# Nanobody recognition of a Helicobacter diphosphokinase

A surface that mixes oily, aromatic and charged side chains poses a chemical problem: a binder has to cover the nonpolar groups without burying polar ones that lack a partner. A nanobody (VHH) faced such a site on Helicobacter 2-amino-4-hydroxy-6-hydroxymethyldihydropteridine diphosphokinase, an enzyme of folate synthesis.

Target sequence: MRKLVLTRFFPYTTSSPKRLRNCFMLGIGGNLGDCLKRFESLFCKIIKDSRFVVLSTSPIYRNPAFGYVHQEDFWNATMQVSTNCGVVEVFRMIFYWERCFGRGRKREFKNAPRTLDVDLLWFNEMRLERRYLNLPHPQWSKRESVLIPLQYQNIL

Starting nanobody: EVQLVESGGGLVQPGGSLRLSCAASGRISSNSAMGWYRQAPGKGRELVAGISLRVGVSGYADSVKGRFTISRDNAKNTLYLQMNSLRPEDTAVYYCAFNQLRGGSGPFGVEGYWGQGTLVTVSS

The two are predicted to dock like this:
């Protein structure tokens, strides 16, 4: 069942917008375990990293898994972040964040899909088409998992 | 080009009810999402309730669940917020808003449209 979920940090808007050199948007998602707690943990991890300033987040959107009636619902949100890091470093950080939250729970297998997915939706006004990195993300405007939460975000 | 006008605010006693209305002029895409936000004195603006026009899903802040109901009358192009069991902490200026995604404009085509706000005061 589709649902919009509002939590302490989703949605969020910073009271002190400190704009660094670059700004990017993340799509985050998962469908296994306690996704709400995992999104909060990711938020806390990024805000504690001095290289990043979280400007805003969306509420969380819970939606049914497409094409498979028996799968758990997906939980999705978006996050706007400012940084002095370049796009390559941000891309590497995304892999790091996924690894941080894809392991460590006894009830979650290390090979379990869908614990945390982090997509780079856009980075500044950059247009990039490479084999392993496309910006803006080619599906950002086509997925309700991005469109629905994004529409409620106070994007700075 | 889209204009939003809120109405229905006022002074009400704790435990009372109000119904806020947001009349929209201009065309609103079915891919849009509308919401009610509020801003209490000295605080930031917070999303209270949202409704997606495309899929009809709604959501509420924890502080208002079970008390507030968001709805829309598509024929009248009007968004409503039914507020029951009002509390003093619900005192705020309430805003109707929506974000509109502009296809083909890329990631920077997300724009928010806001009404002027309507004041709700809950006081004995």
């Amino acid at each position: 069942m589709r649902k919009l979920v509002l939590t302490r940090f989703f949605p969020y808007t910073t009271s002190s917008p400190k704009r660094l050199r670059n700004c990017f948007m993340l799509g985050i998602g998962g469908n296994l375990g306690d996704c709400l707690k995992r999104f909060e943990s990711l938020f806390c991890k990024i805000i504690k990293d001095s290289r990043f300033v979280v400007l805003s987040t969306s509420p969380i959107y819970r939606n049914p898994a497409f094409g498979y009636v028996h799968q758990e619902d997906f939980w999705n949100a978006t996050m706007q972040v400012s940084t002095n890091c370049g796009v390559v470093e941000v891309f590497r950080m995304i892999f790091y964040w996924e690894r941080c939250f894809g392991r460590g729970r006894k009830r979650e297998f290390k090979n379990a899909p869908r614990t945390l997915d982090v997509d780079l939706l856009w980075f500044n006004e950059m247009r990039l088409e490479r084999r392993y990195l496309n910006l803006p993300h080619p599906q950002w405007s086509k997925r309700e998992s991005v469109l629905i939460p994004l529409q409620y975000q106070n994007i700075l | 080009e889209v204009q939003l006008v809120e109405s229905g605010g006022g002074l009400v006693q704790p435990g009372g009810s109000l119904r806020l209305s947001c009349a929209a002029s201009g065309r609103i895409s079915s891919n849009s999402a509308m919401g009610w936000y509020r801003q209490a004195p000295g605080k930031g603006r917070e999303l209270v309730a949202g409704i997606s026009l495309r899929v009809g899903v709604s959501g509420y802040a924890d502080s208002v669940k079970g008390r507030f109901t968001i709805s829309r009358d598509n024929a009248k192009n009007t968004l409503y917020l039914q507020m029951n069991s009002l509390r003093p902490e619900d005192t705020a200026v309430y805003y109707c808003a929506f974000n509109q995604l502009r296809g083909g404009s890329g990631p920077f085509g997300v724009e928010g449209y806001w009404g002027q706000g309507t004041l709700v005061t809950v006081s004995s």

All structures and binding effects were computed, not measured. Residues are numbered sequentially along each chain, not by an antibody scheme. Each mutant was made from, and compared with, the working design, the best up to that point.

## CDR2 and the target's N-terminal strand

The first mutant carried tyrosine in place of Val57, tryptophan in place of both Ser58 and Gly59, and isoleucine in place of Phe108. Predicted binding was greatly reduced. Val57 had rested against target Arg2 and Lys3, and Phe108 against target Trp122, Asn124 and Glu125. No reliable pose emerged; three consecutive aromatic residues may have crowded the target strand.

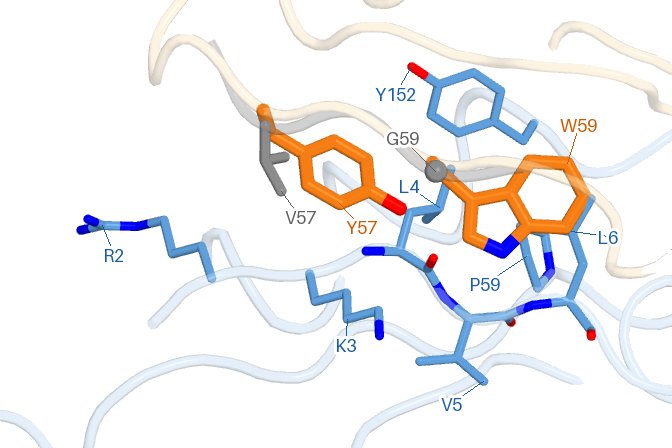
Tryptophan in place of Gly59 and tyrosine in place of Val57, laid onto the earlier pose, with old side chains gray, new ones orange and target residues, including Arg2, Lys3 and Leu4, blue. Throughout, dashed lines are the polar contacts of just the one model drawn; the description keeps to bonds found in a majority of the models.

Phenylalanine in place of Ser58, alone, was strongly disfavored by the calculation. The serine had only grazed target Leu4, and the mutant could not be placed with confidence. The ring apparently did not suit these surroundings.

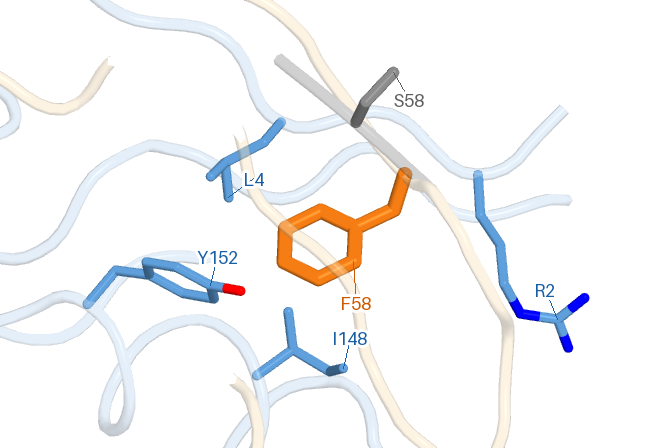
Phenylalanine in place of Ser58, with target Arg2, Leu4, Ile148 and Tyr152.

## Around the target helix bearing Gln151

With tryptophan in place of Ile51, arginine in place of Gly106 and tyrosine in place of Val110, computed binding went down. Ile51 had made a backbone hydrogen bond to target Tyr152, Gly106 had brushed target Trp140, and Val110 had lain against target Leu150 and Ile155. Every mutation added bulk, but the pose was uncertain and none could be singled out.

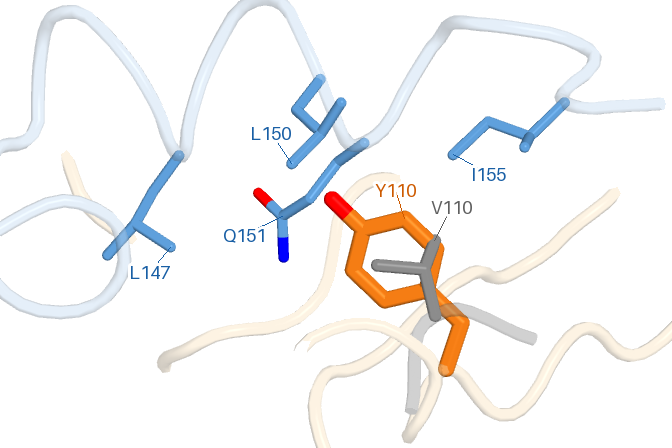
Tyrosine in place of Val110, with target Leu147, Leu150, Gln151 and Ile155.

Tyrosine in place of Leu101 was computed to be unfavorable. Leucine had nestled against target Leu147 and Gln151. A longer, flat side chain with a polar tip may have fitted less well, though no dependable pose showed this.

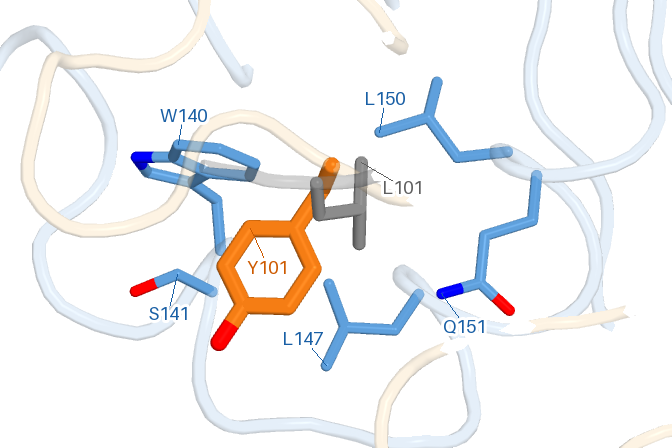
Tyrosine in place of Leu101, with target Trp140, Leu147 and Gln151.

The next mutant combined phenylalanine in place of Ser52, asparagine in place of Gly56 and phenylalanine in place of Ser58. Predicted binding improved, and this replaced the starting nanobody as the working design. Position 52 traded a backbone hydrogen bond to target Tyr152 for nonpolar contact with target Ile148. Phe58 formed a backbone-to-backbone hydrogen bond with target Leu4, while Asn56 merely skimmed target Arg2. Binder Val57 reached target Tyr61, although some contacts elsewhere lapsed, including binder Asn31's hydrogen bond to target Gln151. Since Phe58 alone had been disfavored, its effect evidently depended on the accompanying mutations.

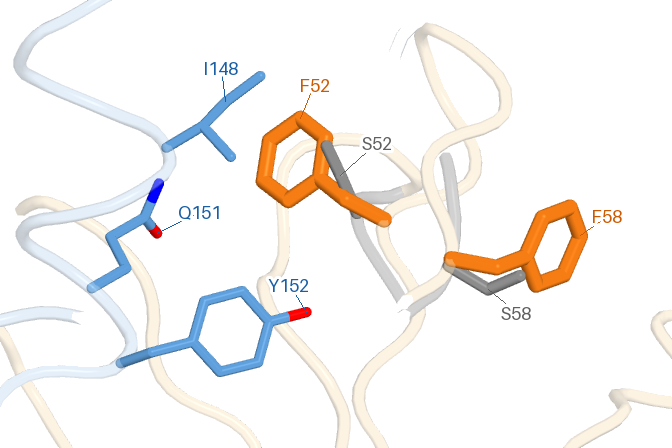
Phenylalanine in place of Ser52 and Ser58, with target Ile148, Gln151 and Tyr152.

Isoleucine in place of Val110 was favored by the calculation and kept. Valine by then only grazed target Gln151, whereas isoleucine, one carbon larger, reached target Leu150. Binder Leu101 also met target Trp140, suggesting a snugger nonpolar fit.

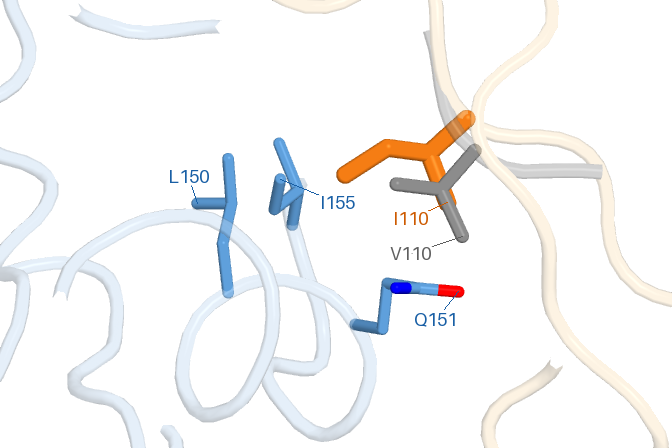
Isoleucine in place of Val110, with target Leu150, Gln151 and Ile155.

Asparagine in place of Met34 left predicted binding essentially unchanged, and the working design stood. Both residues hydrogen-bonded to target Tyr152 through the backbone, which probably explains the tolerance.

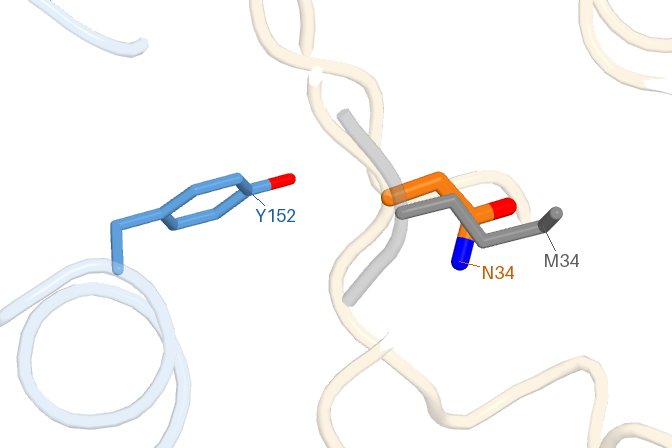
Asparagine in place of Met34, with target Tyr152.

## CDR2 against target Ile148

One mutant brought together glutamate in place of Leu53, isoleucine in place of Val55, leucine in place of Val57 and glycine in place of Pro107. Computed binding fell sharply. Ile55 added contact with target Ile148 and Leu57 with target Leu4, while position 53 still had no steady partner and position 107 stayed marginal. These contacts did not explain the loss; the new charge or a looser CDR3 might have contributed.

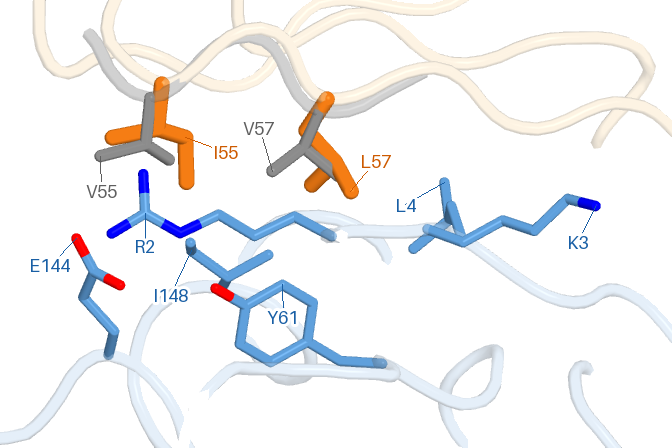
Leucine in place of Val57 and isoleucine in place of Val55, with target Arg2, Leu4, Tyr61 and Ile148.

Isoleucine in place of Phe52 was computed to be highly unfavorable. It retained contact with target Ile148 and added target Tyr152, while binder Leu101 lost target Trp140. A broad ring may have supported the interface in a way that a branched chain could not.

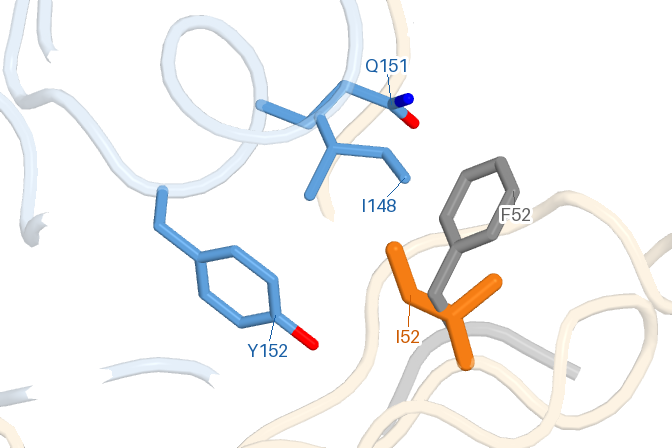
Isoleucine in place of Phe52, with target Ile148, Gln151 and Tyr152.

## CDR3 and the target's Trp122 patch

With proline in place of Gly106, computed binding went up, and the mutation was carried forward. Glycine had scarcely reached target Trp122; proline lay against target Trp122, Pro136 and Ser141. Its nonpolar ring and restricted backbone plausibly outweighed the contacts lost by binder Leu101 and Ile110, with target Trp140 and Leu150 respectively.

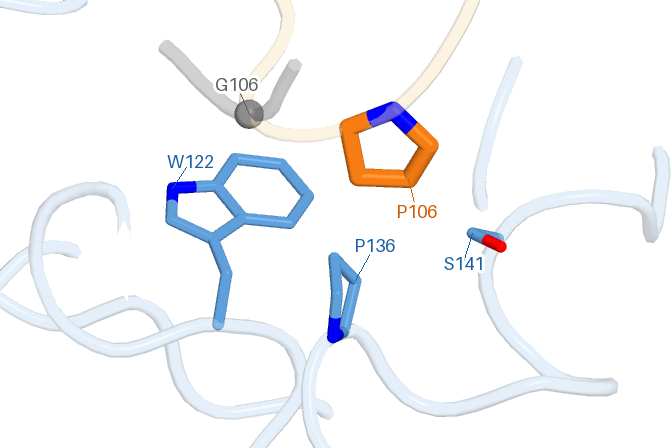
Proline in place of Gly106, with target Trp122, Pro136 and Ser141.

Asparagine in place of Met34 was then combined with leucine in place of each of Ile51, Val57 and Phe108. The calculation favored this mutant, which became the working design. Positions 34, 51 and 57 kept their partners. Position 108 stayed on target Trp122 but exchanged target Leu147 and Leu150 for Trp140, and binder Val55 regained target Ile148. This repacking may have helped, but no single mutation could be credited.

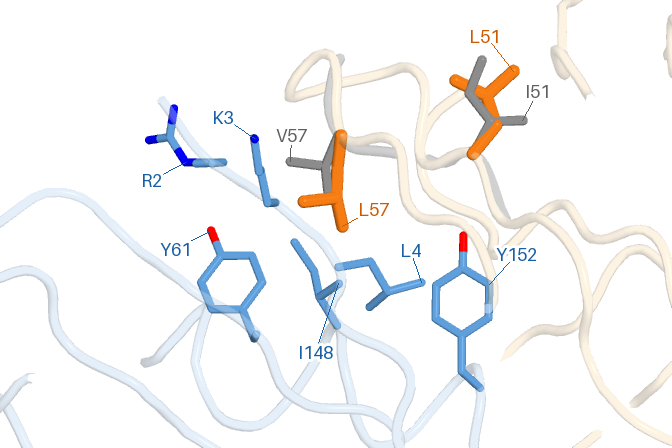
Leucine in place of Val57 and Ile51, with target Arg2, Leu4, Tyr61 and Tyr152.

Phenylalanine in place of Pro107 made little difference to predicted binding and was not adopted. Proline had covered target Trp122, Asn124 and Glu125, whereas phenylalanine turned to target Trp140 and Ser141. Among other shifts, binder Ser105 lost its hydrogen bond to target Arg127 and binder Asn99 gained one to the backbone of target Gln151. Gains and losses seemed to cancel.

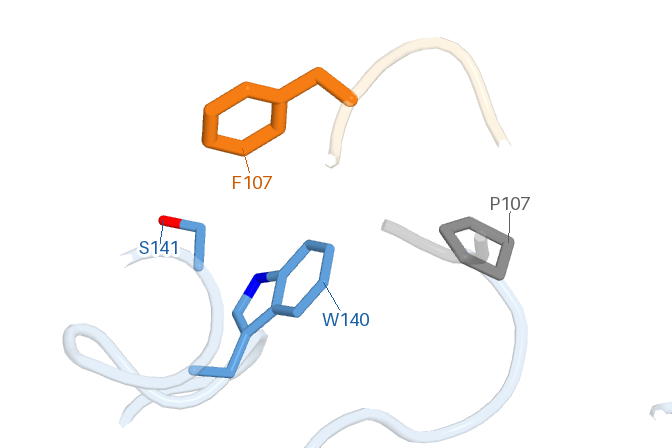
Phenylalanine in place of Pro107, with the old binder laid onto the new pose beside target Trp140 and Ser141.

## Polar contacts and their neighbors

Lysine in place of Arg54, phenylalanine in place of Leu57 and histidine in place of Phe58 together greatly reduced predicted binding. Arg54's salt bridge to target Glu144 disappeared, as did the backbone hydrogen bond between position 58 and target Leu4. Phe57 reached target Ile148, but binder Val55 lost it. The missing polar links offered a likely explanation, though neither was tested alone.

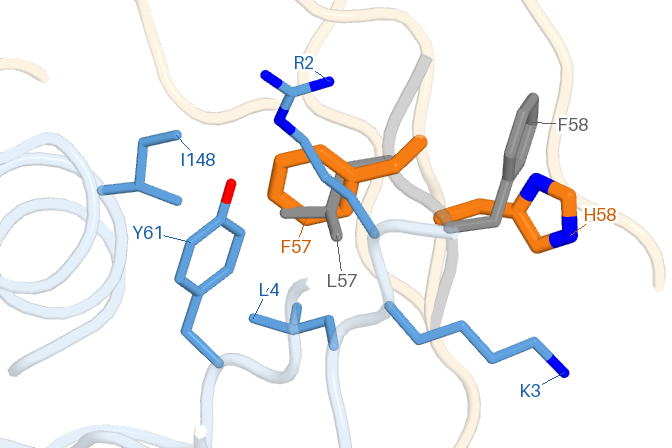
Phenylalanine in place of Leu57 and histidine in place of Phe58, with target Lys3, Leu4, Tyr61 and Ile148.

A mutant with isoleucine in place of Leu51, valine in place of Ser105 and glycine in place of Pro107 was disfavored by the calculation. Position 51 kept its backbone bond to target Tyr152. Val105, lacking a hydroxyl, lost the hydrogen bond to target Arg127, and the backbone of binder Pro106 also let go of that arginine. Gly107 only brushed target Trp122, and binder Leu108 left target Trp140, suggesting that CDR3 had loosened.

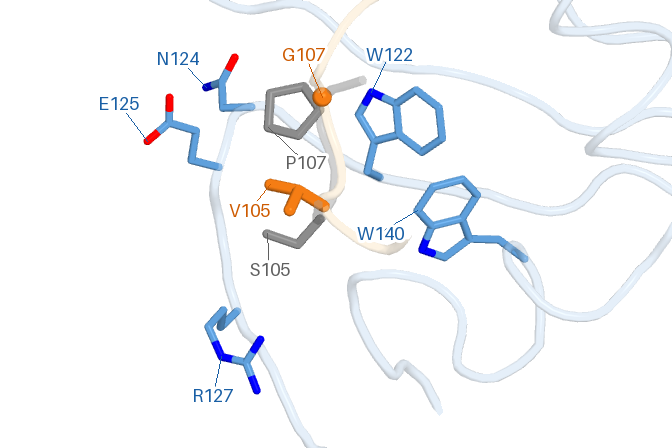
Glycine in place of Pro107 and valine in place of Ser105, with target Trp122, Arg127 and Trp140.

With serine in place of Asn31, predicted binding was about the same, so asparagine stayed. Either residue made only glancing contact with target Gln151, as expected of a peripheral position. Binder Val55 lost contact with target Ile148 at no evident cost.

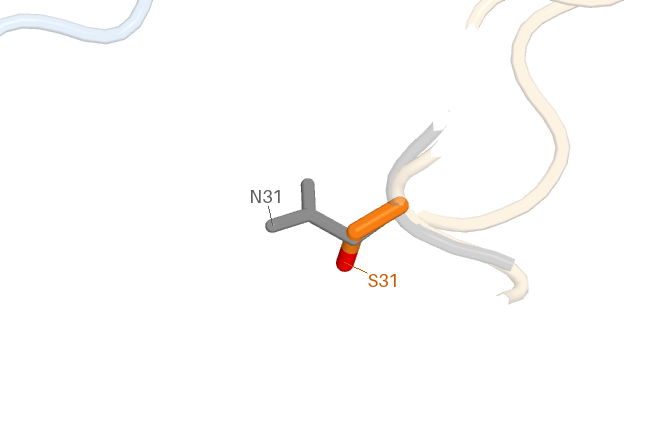
Serine in place of Asn31, with no target residue near enough to be drawn.

Another mutant had valine in place of Ala33, lysine in place of Asn34 and glycine in place of both Pro106 and Pro107. Computed binding dropped steeply. Ala33 had sat against target Gln151 and Tyr152, Asn34 had bonded to that tyrosine, and the prolines had covered the target's Trp122 patch. Without a trustworthy pose, crowding in CDR1 and added flexibility in CDR3 both remained possible causes.

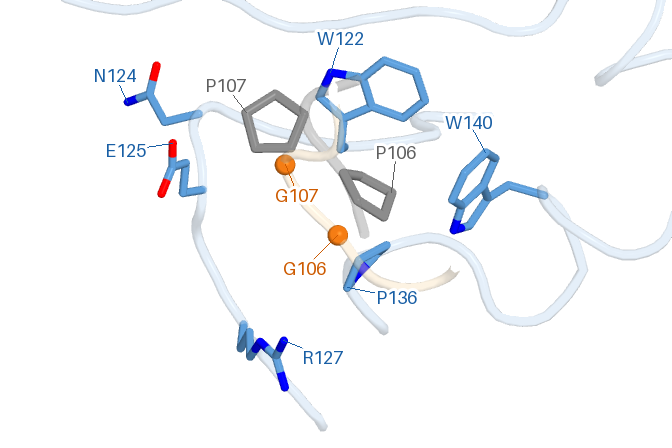
Glycine in place of Pro106 and Pro107, with target Trp122, Arg127, Pro136 and Trp140.

## The interface as a whole

The best design carried Asn34, Leu51, Phe52, Asn56, Leu57, Phe58, Pro106, Leu108 and Ile110. Its predicted binding was greatly improved over the start, and its interface was modelled with confidence.

Final nanobody: EVQLVESGGGLVQPGGSLRLSCAASGRISSNSANGWYRQAPGKGRELVAGLFLRVNLFGYADSVKGRFTISRDNAKNTLYLQMNSLRPEDTAVYYCAFNQLRGGSPPLGIEGYWGQGTLVTVSS

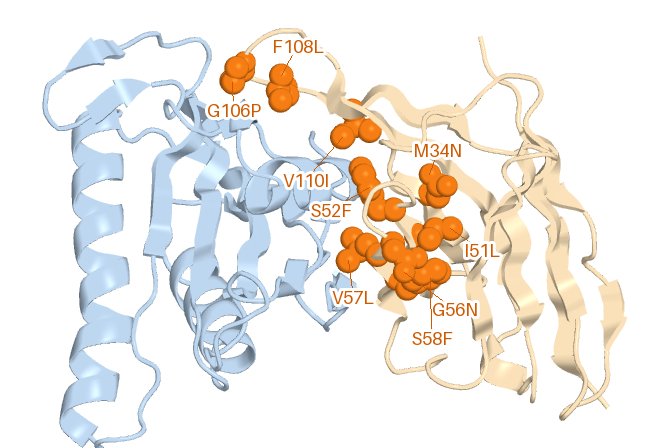
The whole final complex, with the target pale blue, the binder pale orange and side chains that differ from the start as orange spheres.

The predictions favored nonpolar packing framed by specific polar links. In CDR2, this meant an aromatic ring at 52 against target Ile148 and Gln151, aliphatic side chains at 55 and 57 near target Arg2, and Arg54 paired with target Glu144. Phe58 bonded to the backbone of target Leu4, but was favored only when introduced with Phe52 and Asn56. Binder positions 34 and 51 held target Tyr152 through their backbones and allowed some side-chain variation.

In CDR3, the calculation favored aliphatic Leu101 and Ile110 around target Gln151, Pro106 and Leu108 against target Trp122 and Trp140, and a small hydrogen-bonding residue at 105 for target Arg127. It disfavored tyrosine at 101, isoleucine at 52, and combinations that added several very large side chains or lost the links to target Glu144 and Leu4. Position 107 accepted proline or phenylalanine; every mutant with glycine there was disfavored, although that mutation was never tested alone.